# Side-chain choices for a minibinder against LpxA

A binder at this site has to cover exposed aromatic and aliphatic side chains while accommodating the histidines, backbone groups and acidic side chain scattered among them, almost all on loops. The target is acyl-[acyl-carrier-protein]--UDP-N-acetylglucosamine O-acyltransferase (LpxA) from Enterobacterales, and the binder is a helical protein of 88 residues. Every structure and effect described here is predicted, and none rests on a binding measurement.

Target sequence: MIDPTATIHPSSVIEEGAIIGARVHIGPFCFIGANVEIGEGTVLKSHVVVNGHTRIGKDNQIYQFASIGEVNQDLKICR

Starting binder: SPEEKAKELMLEELRKLAKGAKTDEEAEELLKELIKEFEDLIKIGEKIYEESGRKNALRFIEGNKDMVELSREILESGDFAKIMPHNQ

In silico complex, binder last:
């Protein structure tokens, strides 16, 4: 379910089942898995992966090349 | 054309990611680092595809492969002005 106020770049992949909150911005070349929920106001800059059973809260900024919800403990979030 | 528009969008993203490199040497180093990042995303996408079988992972993989290909073309040609707008 994608809130109609969300902005999602056409190059990004959103799996069916993902929940995208109000005013979320998803930049180019991102991947959002089916069991992901993204809280309102969060911004994914570009080239971000969110997968697994993952919930991201409100008003976060996730920078390029971050990989969240993978089995690997080394998540890359640009500062 | 749609192909030219897609390439221009990828160049725009590379310019953003290059963070305004001011010399050809800086642009070259950033581009090499970016290729490593895109390749890491391809590996992640391939793992997602292996685990889920969902076609959307292939779209993600192909998008990042296109970014690697464009980045390598720039490295090989030395035409770094394409990603450094202040050098126009």

At the start, binder helix 1 lies against target P28, F29 and F65. Helix 2 runs across target F65, H47, V49, F31 and N51, the following loop reaches target E15, and helix 3 covers target V13, E15, F29 to F31, and V49.

Each mutant is compared with the working design, the best one so far. Residues belong to the binder unless marked as the target's.

## Mutant 1

Replacing N to E at position 56 and F to D at position 60 is predicted to weaken binding greatly. The model cannot place this mutant with confidence. In helix 3, N56 lay against target V13 and E15, and F60 covered target C30, F31 and V49. A carboxylate probably suits that nonpolar patch poorly, though the two effects cannot be separated.

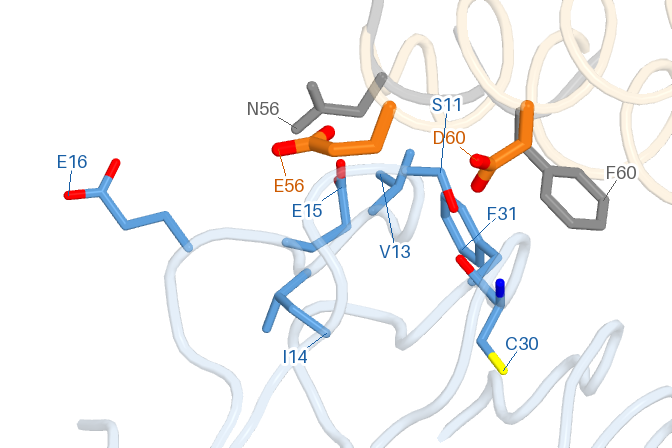
F to D at position 60 and N to E at position 56, overlaid on the earlier pose near target V13, E15, C30 and F31, with old side chains gray, new ones orange and target residues blue. Only one of the repeated predictions is pictured each time, with dashes for its possible hydrogen bonds; only those that persist from model to model count as bonds in the text.

## Mutant 2

L to F at position 34 leaves predicted binding about the same, so L34 stays. Both side chains reach from helix 2 to target F65, and the aromatic ring finds no additional partner.

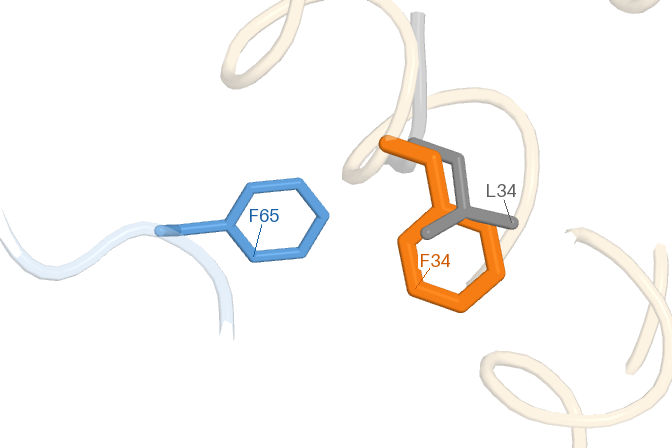
L to F at position 34, beside target F65.

## Mutant 3

Together, L to T at position 17 and F to Y at position 38 are expected to hurt. T17 in helix 1 still meets target F65, and Y38 in helix 2 still meets target H47 and F65. With the partners unchanged, added polarity is a possible but unproven cause.

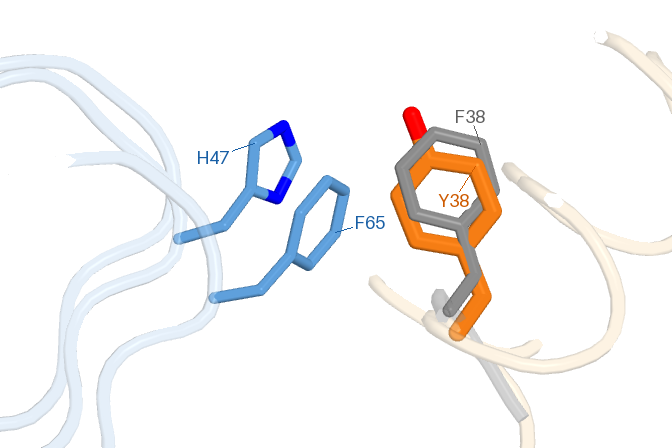
F to Y at position 38, with target H47 and F65.

## Mutant 4

With R to I at position 59, the design ranks about level, and R59 is retained. Either residue rests on target V13 from helix 3, which suggests that this contact needs no positive charge.

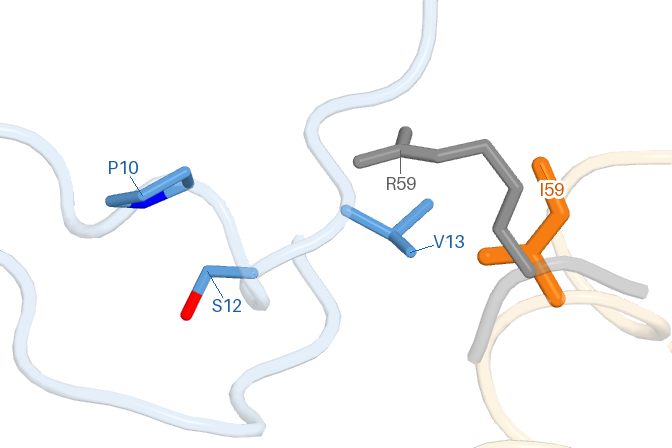
R to I at position 59, near target P10, S12 and V13.

## Mutant 5

L to M at position 9 with E to Q at position 62 is predicted to strengthen binding, and this becomes the working design. L9 had no stable partner, whereas M9 reaches from helix 1 to target H9 and F29. Position 62 in helix 3 makes no lasting contact either way. Methionine's flexible reach is a plausible explanation, but removing a charge may also contribute.

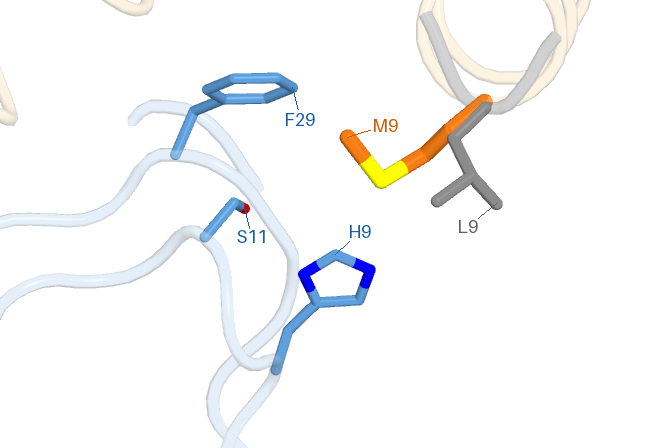
L to M at position 9, with target H9, S11 and F29.

## Mutant 6

E to F at position 37 and N to W at position 56 are predicted to destabilize the complex severely. No reliable pose emerges. E37 in helix 2 had rested on target F65, while N56 touched target V13 and hydrogen-bonded to target E15. Either large ring may be hard to accommodate.

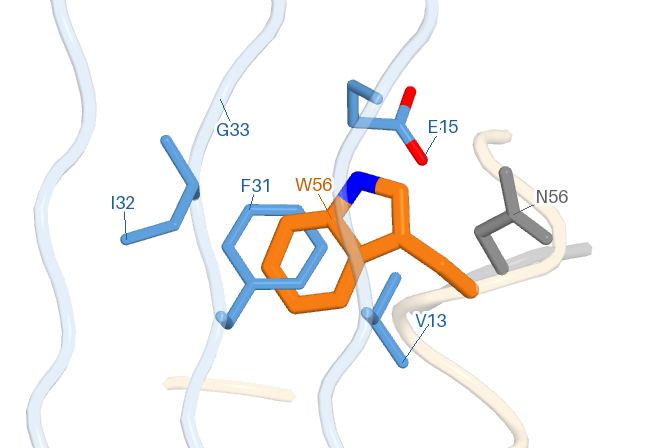
N to W at position 56, superimposed on the earlier pose near target V13, E15 and F31.

## Mutant 7

The mutant with L to S at position 17 and F to M at position 60 is predicted to bind more weakly. S17 exchanges packing against target Q64 and F65 for a hydrogen bond to target Q64. M60 keeps target F31 and V49 but loses target F29 and C30. M9 and M67 also leave target F29, although E13 gains contact with it. The new bond probably cannot repay the lost nonpolar coverage.

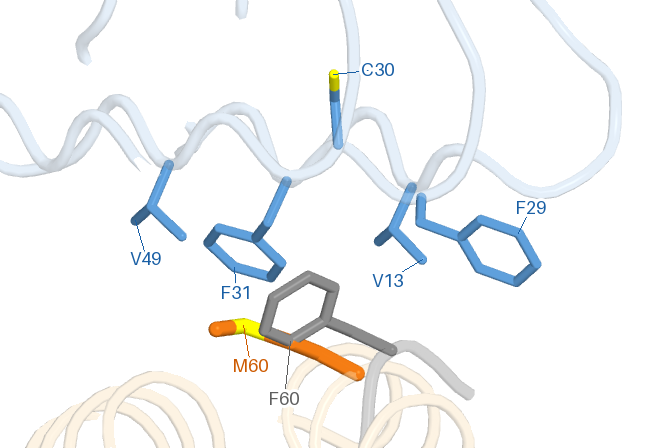
F to M at position 60, among target F29, C30, F31 and V49.

## Mutant 8

N to Q at position 64 is expected to help and is carried forward. N64 in helix 3 only grazed target H47, while Q64 hydrogen-bonds to the backbone of target F29. The extra methylene apparently brings the amide within reach. The gain comes even though N56 loses its hydrogen bond to target E15.

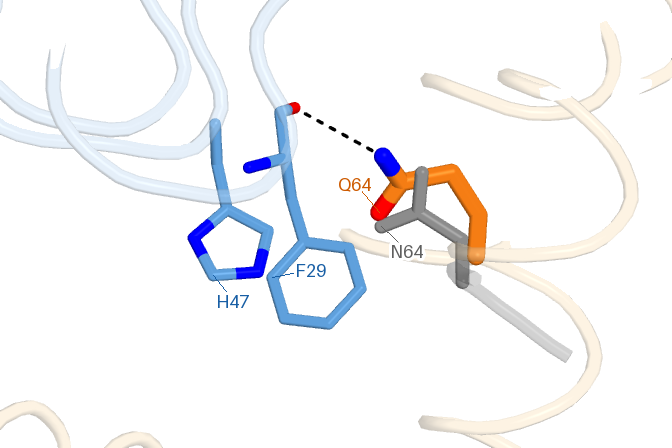
N to Q at position 64, with target F29 and H47.

## Mutant 9

Combining E to Y at position 13 with L to I at position 41 ranks far lower. Y13 in helix 1 keeps target P28 and F29 and adds packing and a hydrogen bond with target H9. I41 in helix 2 keeps target H47 but swaps target F65 for target V49. Elsewhere, M10 loses target F29, N56 bonds to target E15, and Q64 and M67 engage target H47. These mixed changes do not readily explain so large a drop.

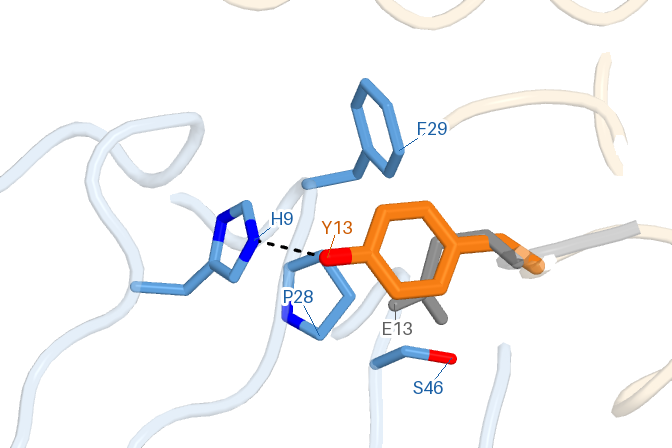
E to Y at position 13, near target H9, P28 and F29.

## Mutant 10

K to E at position 16 and D to E at position 24 are predicted to stabilize the complex, and both enter the working design. Neither position, in helices 1 and 2 respectively, has a persistent target contact before or after. However, E13 and Q64 now hydrogen-bond to target H47, and M67 lies against it. The effect seems indirect, perhaps through charge balance or glutamate's greater helix propensity compared with aspartate.

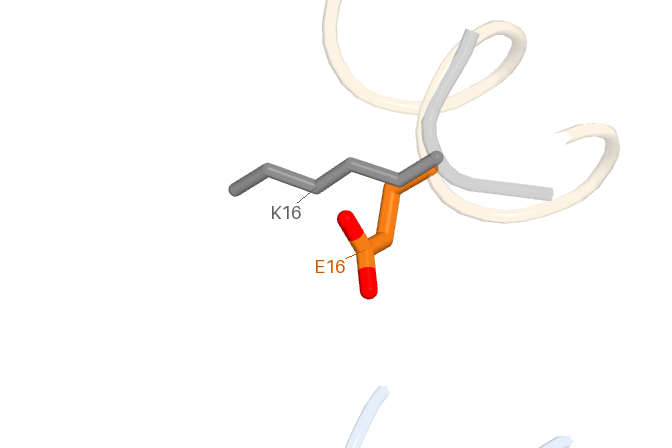
K to E at position 16, with no target residue near enough to show.

## Mutant 11

Predicted binding hardly moves with E to D at position 37 and I to M at position 48, and neither is kept. D37 still touches target F65. M48 in helix 2 adds target V49 to the existing contacts with target F31 and N51, while F60 loses target F29. These changes may offset each other.

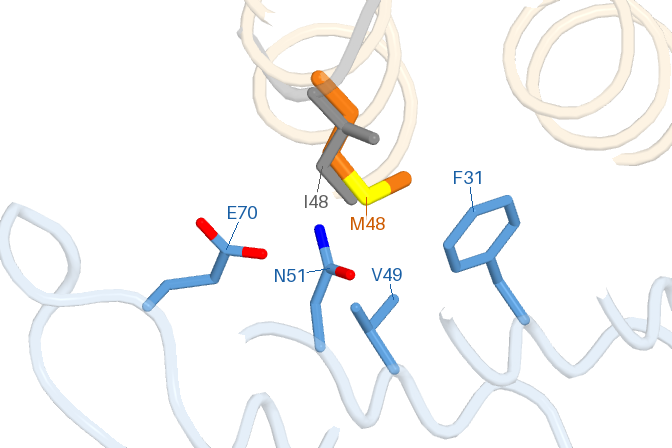
I to M at position 48, with target F31, V49 and N51.

## Mutant 12

R to K at position 54 plus F to L at position 60 is predicted to weaken binding sharply. In the loop, K54 preserves the salt bridge to target E15 but not arginine's packing against it. L60 holds only target F31, giving up target F29, C30 and V49. I48 also loses target N51, and Q64 loses its backbone bond. Leucine may be too small to span the patch, though the lysine could share responsibility.

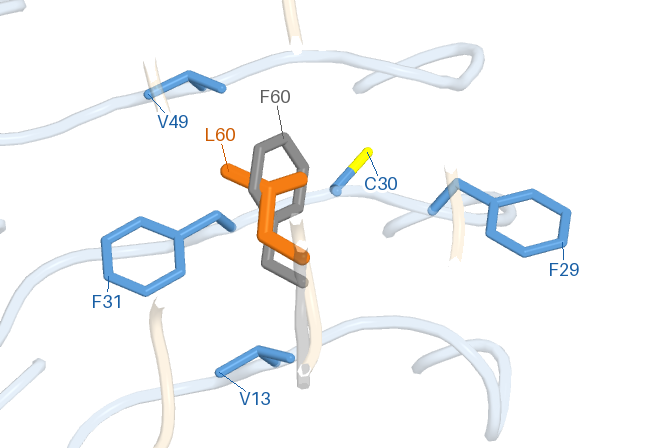
L in place of F at position 60, among target F29, C30, F31 and V49.

## Mutant 13

I to N at position 48 and R to W at position 59 are expected to hurt considerably. N48 hydrogen-bonds to target N51 but no longer packs against it or target F31. R59 had covered target V13 and bonded to the backbone of target S12, whereas W59 merely brushes target V13. E13 also loses target P28. Reduced packing at either replaced position could account for the result.

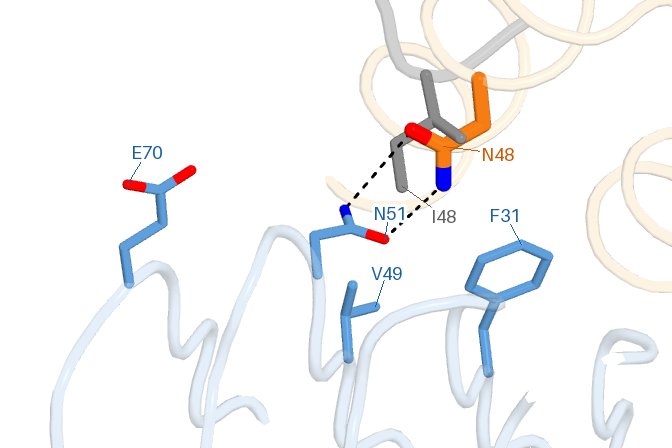
I to N at position 48, with target F31, V49 and N51.

## Mutant 14

A design carrying E to L at position 13 and F to D at position 60 ranks much lower. Its pose is too uncertain to assign contacts. E13 had lain against target P28, F29 and H47, with hydrogen bonds to target S46 and H47 that leucine cannot make. D60 again puts a charge where a ring covered nonpolar surface, and it appears in mutant 1 with a similar result.

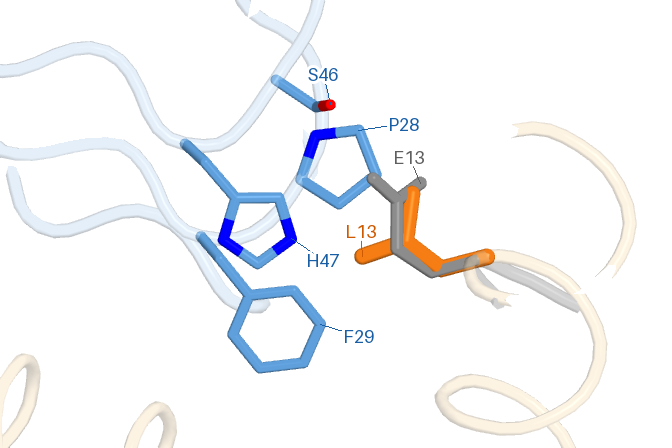
E to L at position 13, overlaid on the earlier pose with target P28, F29, S46 and H47.

## Mutant 15

N to M at position 56 has little predicted effect and is not adopted. M56 meets target V13 and E15 as asparagine did, while F60 takes over contact with target V13 from R59. The amide therefore seems dispensable.

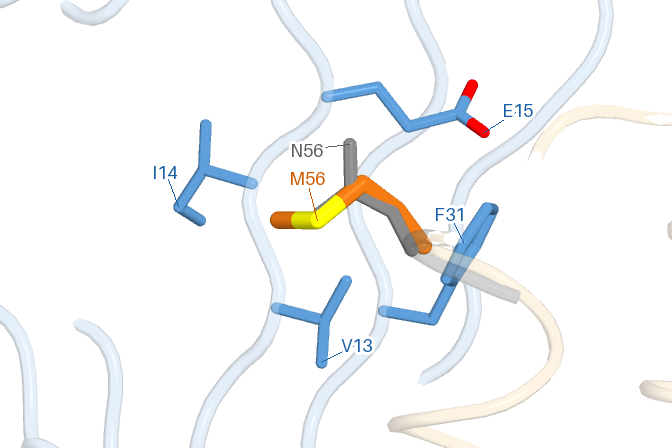
N to M at position 56, near target V13 and E15.

## Mutant 16

With E to V at position 13 and A to F at position 57, the binder is predicted to bind far more weakly. V13 of the binder keeps target P28 and F29 but loses target S46 and H47. F57 in helix 3 covers target F31, which alanine scarcely reached, while I44 and I48 lose their target packing. New contacts from M9, R54 and N56 do not compensate. The ring may displace helix 2, and the missing bonds at position 13 may also matter.

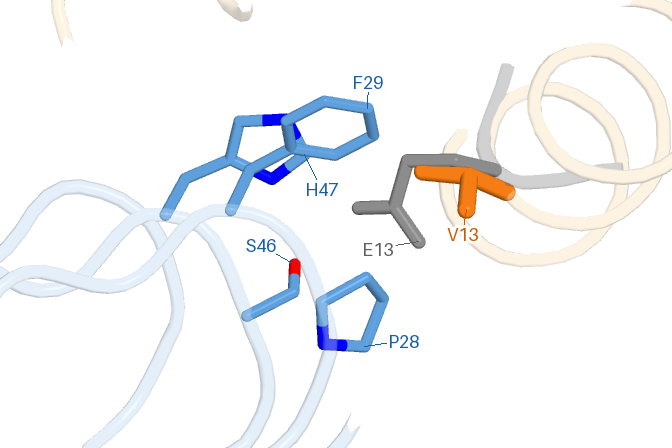
E to V at position 13, with target P28, F29, S46 and H47.

## Mutant 17

E to S at position 13 alongside L to Y at position 41 is predicted to destabilize the complex markedly. S13 retains only packing on target F29 and a bond to target H47. Y41 keeps leucine's partners, adds target V49, and hydrogen-bonds to the backbone of target H47, V49 and A66. L17 gains target H47, but I44 loses target V49, and both F60 and Q64 lose target F29. Tyrosine's local gains may come at its neighbors' expense, or serine may be too short.

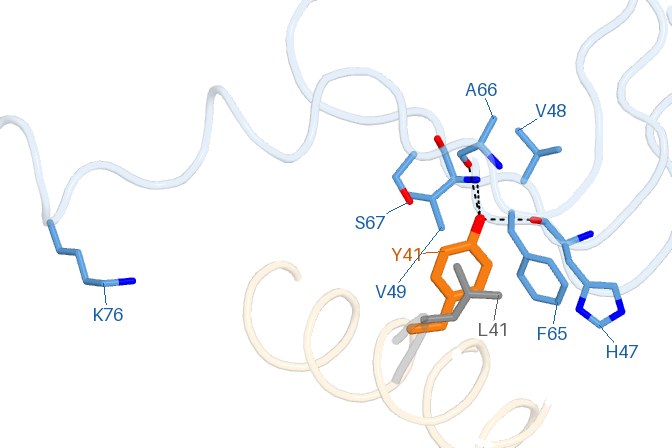
L to Y at position 41, near target H47, V49, F65 and A66.

## Mutant 18

E to L at position 37 and M to V at position 67 leave the ranking essentially unchanged, and the working design stands. L37 rests on target F65 as glutamate did. V67 in helix 3 keeps target F29 but loses target H47, a contact that may be of modest value.

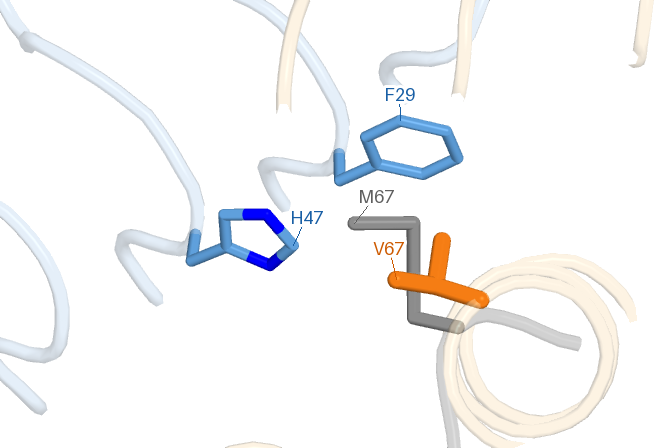
M to V at position 67, with target F29 and H47.

## Mutant 19

E to N at position 13 with N to D at position 56 makes no clear difference to predicted binding, so neither is carried forward. N13 keeps target P28 and F29 and the hydrogen bond to target H47, while losing packing on that histidine and the bond to target S46. D56 still touches target V13 and E15, despite sharing the latter's charge. This tolerance suggests that charge repulsion at position 56 is not the main problem in mutant 1.

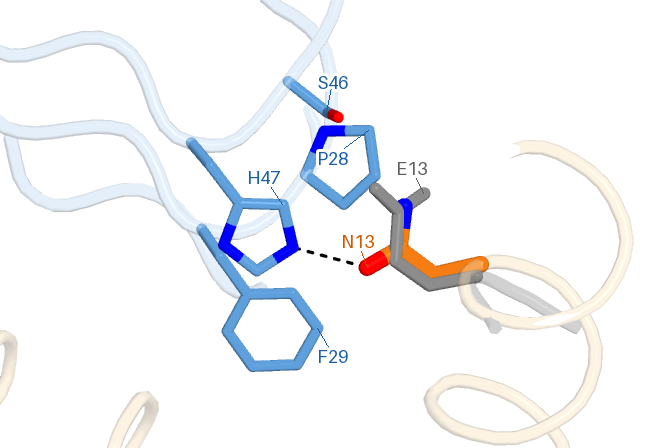
E to N at position 13, with target P28, F29, S46 and H47.

## What the predictions favor

The best design is mutant 10, which ranks far higher than the start and has a confidently predicted interface. It carries L to M at position 9, K to E at 16, D to E at 24, E to Q at 62 and N to Q at 64.

Final binder: SPEEKAKEMMLEELRELAKGAKTEEEAEELLKELIKEFEDLIKIGEKIYEESGRKNALRFIQGQKDMVELSREILESGDFAKIMPHNQ

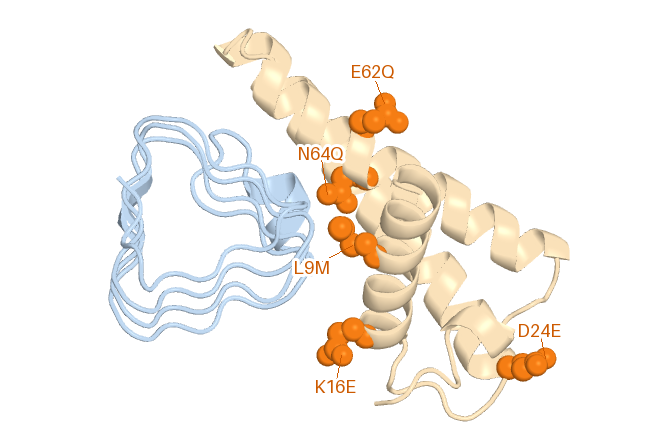
The whole final complex, with the target pale blue, the binder pale orange and side chains that differ from the start as orange spheres.

The predictions favor broad nonpolar coverage: F60 across target F29, C30, F31 and V49; L17, L34, F38 and L41 around target F65; and I44 and I48 toward target V49 and F31. Every mutant that replaces F60, L17 or L41 ranks lower, although each includes a second replacement.

Polar side chains are favored where they fit alongside this packing. Q64, the only gain isolated to one replacement, reaches the backbone of target F29. Position 13 appears to suit E or N, which bond to target H47 while covering target P28 and F29. R54 supplies a salt bridge to target E15, and M9 extends the interface to target H9.

There is some latitude at positions 34 (L or F), 37 (E, D or L), 48 (I or M), 56 (N, M or D), 59 (R or I) and 67 (M or V). The paired results argue against a charged or smaller residue at 60, small polar residues at 17 and 48, and new aromatic bulk at 13, 37, 41, 56, 57 or 59. Above all, they disfavor gaining a hydrogen bond at the cost of existing packing.